User: A proline at the tip of a helix marks the site where my nanobody is modelled on UPF0435 protein GTNG_0390 from Geobacillus thermodenitrificans.

Target: MDLSKRSAENVEYMIEQLKQKLKVMNFDALKPSHFSEEWYDELKDIYEMVMKRETFSPSEMQAIVEELGNLRKK

Starting binder: QVQLQESGGGLVQAGGSLRLSCAASGFTFSRNNMGWYRQAPGKEREFVAAISSSGSTIYADSVKGRFTISRDNAKNTVYLQMNSLKPEDTAVYYCAAVIIRRGRLYDYWGQGTQVTVSS

The two are predicted to dock like this:
Amino acid sequence: MDLSKRSAENVEYMIEQLKQKLKVMNFDALKPSHFSEEWYDELKDIYEMVMKRETFSPSEMQAIVEELGNLRKK
Amino acid sequence: QVQLQESGGGLVQAGGSLRLSCAASGFTFSRNNMGWYRQAPGKEREFVAAISSSGSTIYADSVKGRFTISRDNAKNTVYLQMNSLKPEDTAVYYCAAVIIRRGRLYDYWGQGTQVTVSS
Repeated sequence: MDLSKRSAENVEYMIEQLKQKLKVMNFDALKPSHFSEEWYDELKDIYEMVMKRETFSPSEMQAIVEELGNLRKK
Repeated sequence: QVQLQESGGGLVQAGGSLRLSCAASGFTFSRNNMGWYRQAPGKEREFVAAISSSGSTIYADSVKGRFTISRDNAKNTVYLQMNSLKPEDTAVYYCAAVIIRRGRLYDYWGQGTQVTVSS
């Protein structure tokens, strides 16, 4: 997947990979339809950070979830 | 510089209570998540409680119902109210801040405060 290209398909891919990695089944903020290409670079930065690490503490998880929530559509 | 300073630790008998405080500086306190961790000798540091910028809280199962995390944004301070203390709660308690900036995650830690619960 070439994430250097801004697209709705790449947004969907990143959100689905984040859902799987974070293992948060009831995290409504991780629905692809809630994210637009407007914040693509910010989403990609978070995606790359999350994919580089194996585990997160509860405080780290909470912070990541809130940051993703801030990127959602109004 | 991010600085976190814990206080309020000490010696207490089982069943007693303590309130820990953590004064924070060097970042926008009201916009960032705070937490408490603890480490007993010879054990790994373990999660105790966290509170988000919006006030949402999470707790480790071992302290749920006994400990309460809270924050006062006007004083840049996070608290841990510890009730019904048990000897197994004996540890150094650390305040933590998690800050995300431009897709980077930063963990900051205080120096810790000793809590000793005697039987």

Before I put R102F on the order sheet, does it hurt binding?

Model: Yes, predicted binding suffers. All structures and outcomes here are computed, with no experimental check. Numbering runs sequentially along each chain, not by an antibody scheme.

In the binder's CDR3, Arg102 only grazes target Asp45, as does phenylalanine, while binder Ser56 loses its backbone hydrogen bond to target Gln62. Removing a positive charge near an acid may also cost something. The starting binder remains the template, our best design so far.

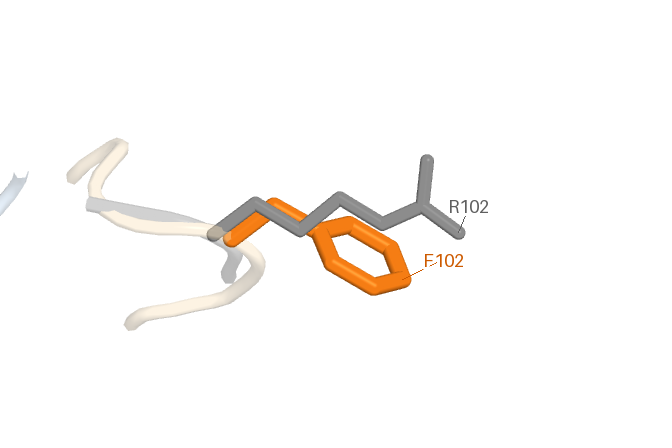
R102F, with the old side chain gray and the new orange; target residues, blue in close-ups, are too distant to appear. These views use one predicted model apiece and draw its polar contacts as dashes; the text goes by what most predictions agree on, which may be fewer bonds.

User: If G35Q+R102M+L105V went in, would the complex be more or less stable?

Model: Far less stable, by prediction, with no reliable pose. In the template, binder Leu105 rests against target Met49, Glu60 and Ile64. Valine may fall short, or glutamine may crowd binder position 35, but the substitutions cannot be separated.

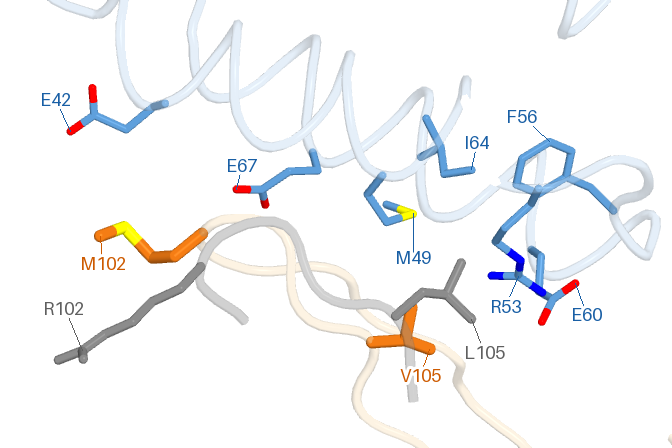
L105V and R102M, with target residues including Met49, Glu60 and Ile64.

User: Can I order S54K without worrying about losing binding?

Model: Yes, predicted binding holds steady. This CDR2 position trades a glancing touch on target Glu66 for one on Asn70. The template stays.

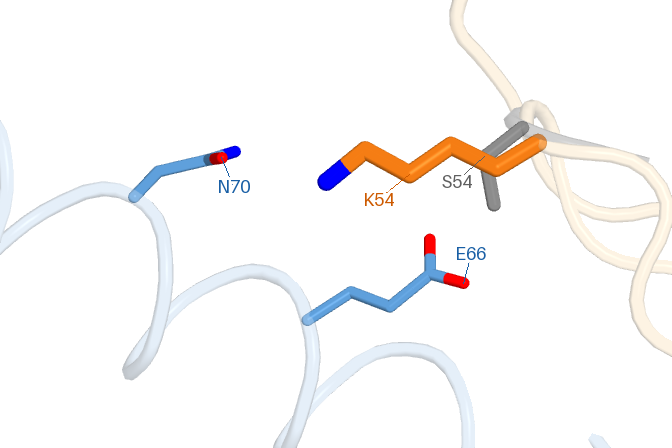
S54K, with target Glu66 and Asn70.

User: Does R31I hurt binding?

Model: No, it is predicted to help slightly, and this mutant becomes the template. Neither side chain at this CDR1 position steadily touches the target, so contacts do not explain the gain.

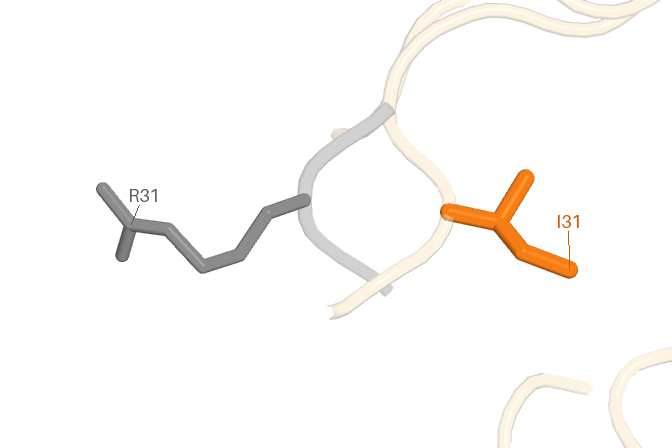
R31I, with the old binder overlaid on the new pose and no target residue nearby.

User: Would N33T+Y106D+D107T make the complex more or less stable?

Model: About equally stable in the model, so the template stays. Binder Thr33 keeps asparagine's contact with target Ala63 and adds Ser59. Binder Thr107 replaces a like-charge pairing with a hydrogen bond to target Glu60, while position 106 stays out of contact. The chemistry looks favorable but brings no net gain.

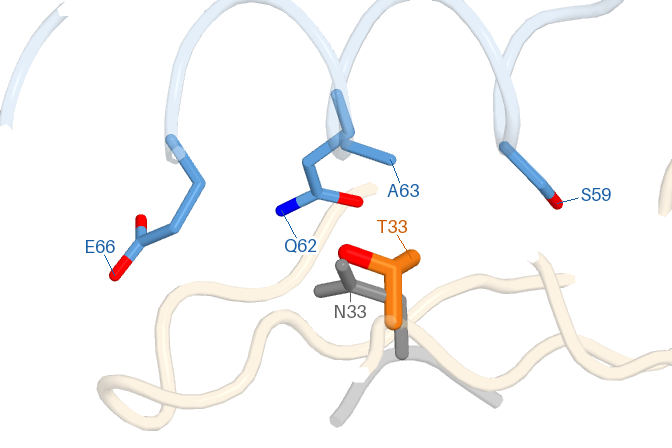
N33T, with target Ser59, Gln62, Ala63 and Glu66.

User: Can I order S52N without losing binding?

Model: Yes, binding is expected to hold, though the template is unchanged. In CDR2, asparagine keeps serine's packing against target Gln62 but drops the hydrogen bond to Glu66, suggesting that bond is dispensable.

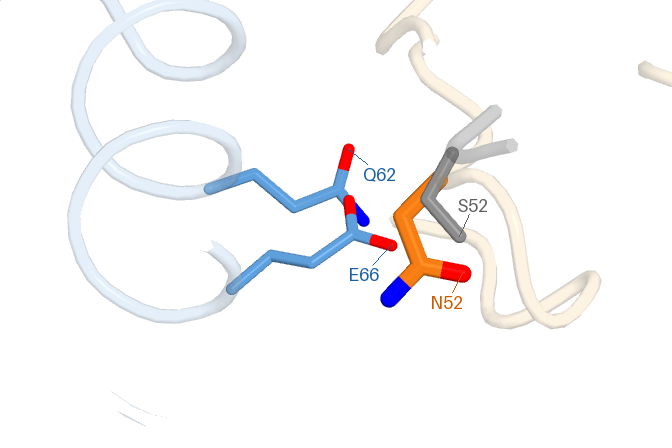
S52N, with target Gln62 and Glu66.

User: Before I order I31S+N33T+D107T, does it hurt binding?

Model: No, it is predicted to be essentially neutral. The threonines again reach target Ser59 and Glu60, but binder Tyr37 loses its hydrogen bond to the Ser59 backbone. Binder position 31 still makes no lasting contact, and the template keeps isoleucine.

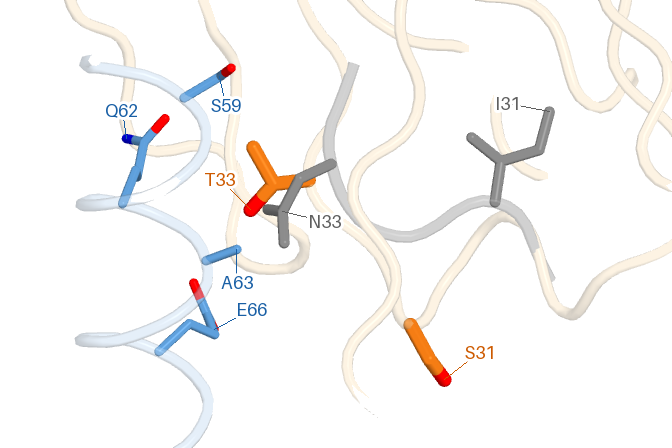
N33T and I31S, with target Ser59, Gln62, Ala63 and Glu66.

User: With S52K, is the complex more or less stable?

Model: Much less stable, according to the prediction, which finds no dependable arrangement. Binder Ser52 sits against target Gln62 and Glu66. Lysine could complement the acid's charge, but is probably too long for that space.

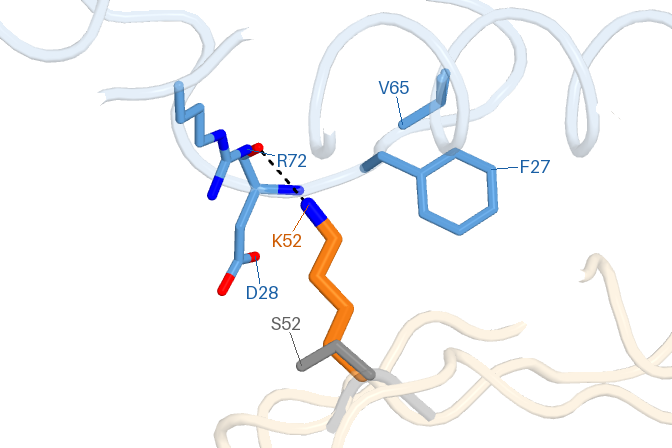
S52K, with the old binder overlaid on the new pose, and target Phe27, Asp28, Val65 and Arg72.

User: Can I safely order G35A+S52K+I100Y?

Model: No, predicted binding drops sharply, and the pose is uncertain. S52K alone does similar damage, so this says little about binder Ala35 or about replacing Ile100, which lies against target Ala63, Ile64 and Glu67 in the template.

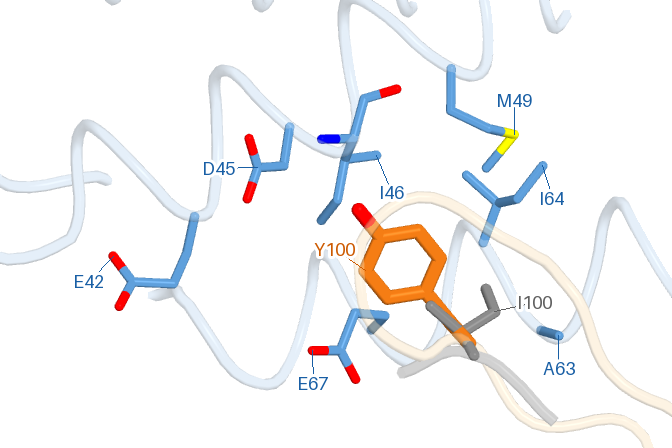
I100Y, with target residues including Met49, Ala63, Ile64 and Glu67.

User: Does Y106D alone hurt binding?

Model: No, it is essentially neutral in the model. Neither residue at this CDR3 position holds a target contact. Binder Asn33 gains a hydrogen bond to target Gln62, and binder Ile100 reaches target Met49, but the template stays.

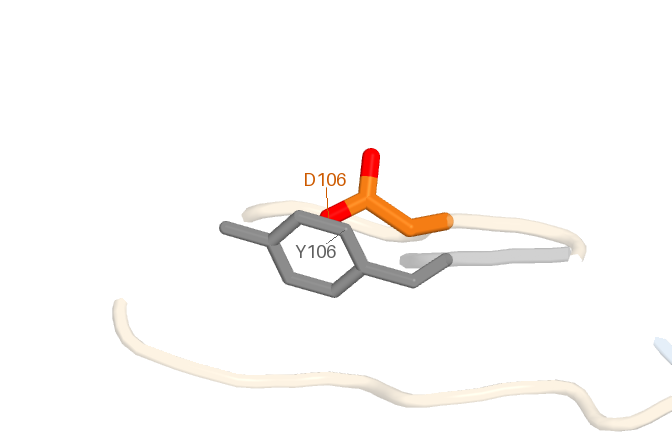
Y106D, with no target residue close enough to draw.

User: Would N33A+S52D+D107Y leave the complex more or less stable?

Model: Far less stable, as computed, with no trustworthy placement. Binder Asp52 might repel target Glu66, but the other substitutions alter residues touching target Ala63 and Glu60, so the cause stays open.

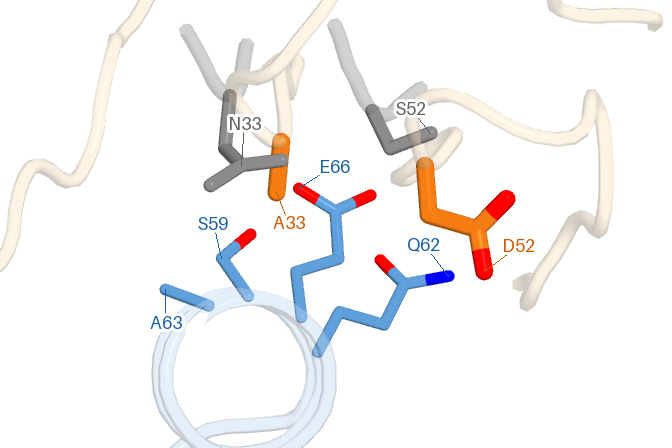
N33A and S52D, with target Ser59, Gln62, Ala63 and Glu66.

User: Can I order N33V without worrying about binding?

Model: Yes, predicted binding improves, and N33V joins R31I in the template. Where asparagine meets only target Ala63, valine also covers Ser59 and Gln62, and neighboring binder Asn32 gains a hydrogen bond to target Glu67. A compact nonpolar side chain seems to suit this helix face. Similarly shaped but polar threonine brings no gain, though it appears only in combinations.

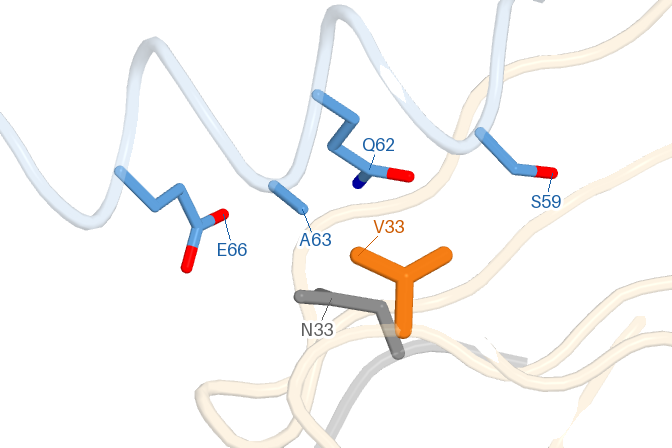
N33V, with target Ser59, Gln62, Ala63 and Glu66.

User: Before S54R goes on the order sheet, does it hurt binding?

Model: No, the prediction is about level. The hydrogen bond that binder Ser54 now makes to target Glu66 gives way to one with Asn70, and binder Tyr37 loses its bond to target Ser57. The template keeps serine.

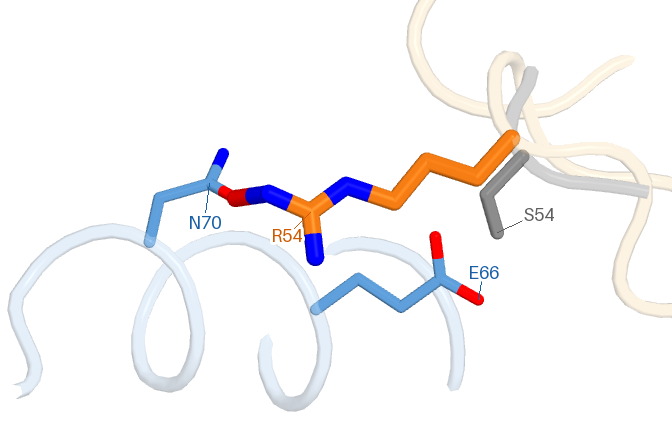
S54R, with target Glu66 and Asn70.

User: If N32H+S52L+S56N went in, would the complex be more or less stable?

Model: Much less stable in the prediction. Binder Leu52 packs against target Gln62 and Glu66, and binder Ser53 gains bonds to Glu66. However, binder positions 32, 52, 54 and 56 lose their hydrogen bonds, and binder Ile58 leaves target Pro58. Disrupting that polar network plausibly matters, though no single substitution can be blamed.

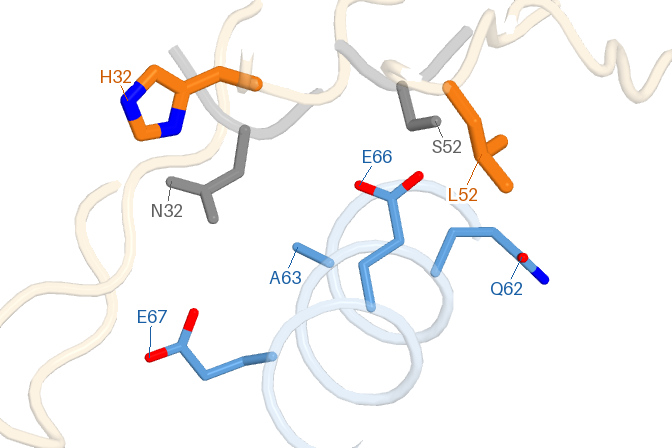
S52L and N32H, with target Gln62, Ala63, Glu66 and Glu67.

User: Can I order S53R+R104N+L105M without losing binding?

Model: Yes, binding is expected to improve slightly, making this mutant the template. Binder Arg53 forms a salt bridge with target Glu67, where serine has no steady partner. Binder Met105 keeps leucine's contacts with target Glu60 and Ile64, and trades Met49 for Phe56 and the target's own Arg53. Binder Ile100 picks up target Met49, which binder Asn104 just brushes. The credit belongs to the set.

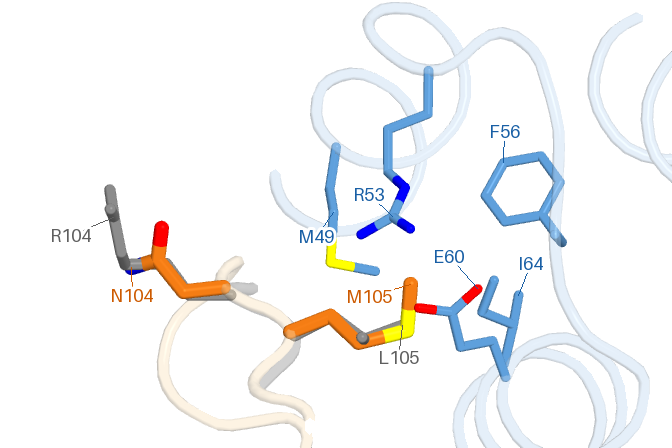
L105M and R104N, with target Met49, Arg53, Phe56, Glu60 and Ile64.

User: Does S52N hurt binding on this template?

Model: No, it is again predicted to be neutral, and serine stays. Binder Asn52 lies against target Gln62 and Glu66. Hydrogen bonds to that glutamate shift from binder positions 52 and 54 to binder Asn32 and the binder's Arg53 backbone, apparently an even exchange.

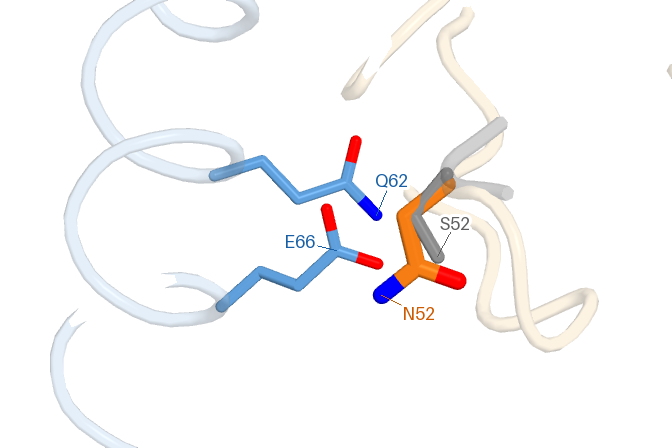
S52N, with target Gln62 and Glu66.

User: Would G103L make the complex more or less stable?

Model: Less stable, by prediction, so the template keeps glycine. Binder Gly103 only skims target Asp45 and Met49. Leucine packs against Asp45 and its backbone bonds to target Lys52, but binder Ile100 loses target Glu67. Glycine may allow a CDR3 shape that seats the loop better.

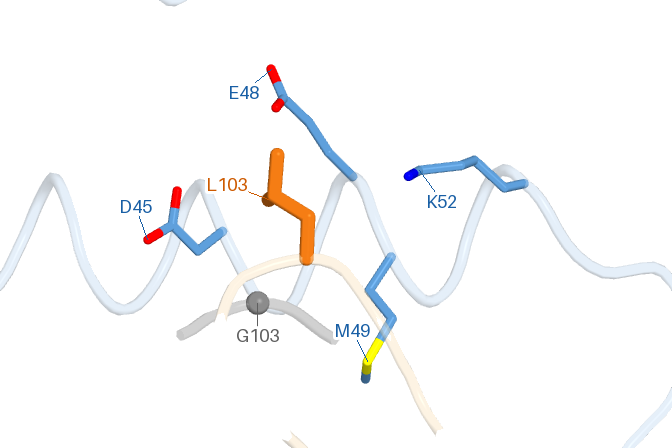
G103L, with target Asp45, Glu48, Met49 and Lys52.

User: Which design is best overall, and what does this target want?

Model: The best carries R31I+N33V+S53R+R104N+L105M. It is predicted to bind far better than the start, with moderate confidence in its interface.

Final binder: QVQLQESGGGLVQAGGSLRLSCAASGFTFSINVMGWYRQAPGKEREFVAAISRSGSTIYADSVKGRFTISRDNAKNTVYLQMNSLKPEDTAVYYCAAVIIRRGNMYDYWGQGTQVTVSS

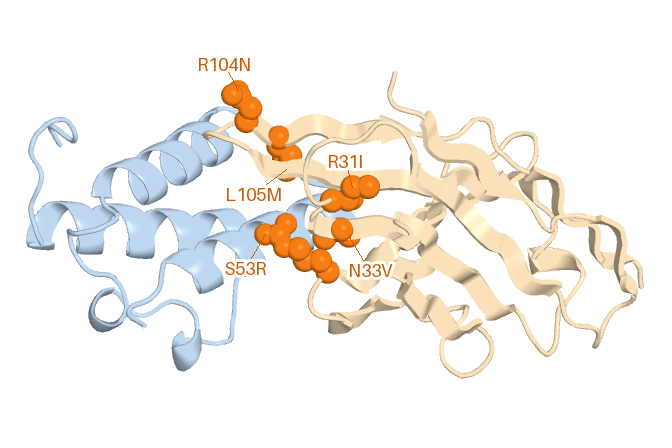
The final complex, target pale blue and binder pale orange, with side chains changed from the start as orange spheres.

The predictions favor a nonpolar binder surface along the target helix from Pro58 to Glu67. Binder Phe47 and Ile58 cover the proline, compact Val33 and Val98 meet target Ser59 and Ala63, and binder Ile100 and Met105 flank target Ile64.

Around that surface they favor polar partners: binder Tyr37 for target Ser57 and Ser59, CDR2 serines for target Gln62 and Glu66, and binder Asn32 and Arg53 for target Glu67. Binder position 52 does best with small, polar serine or asparagine, while positions 54 and 106 tolerate the charged residues tried.

They disfavor lysine at binder position 52, phenylalanine at 102 and leucine at 103, and they suggest that extra contacts alone do not make a better binder.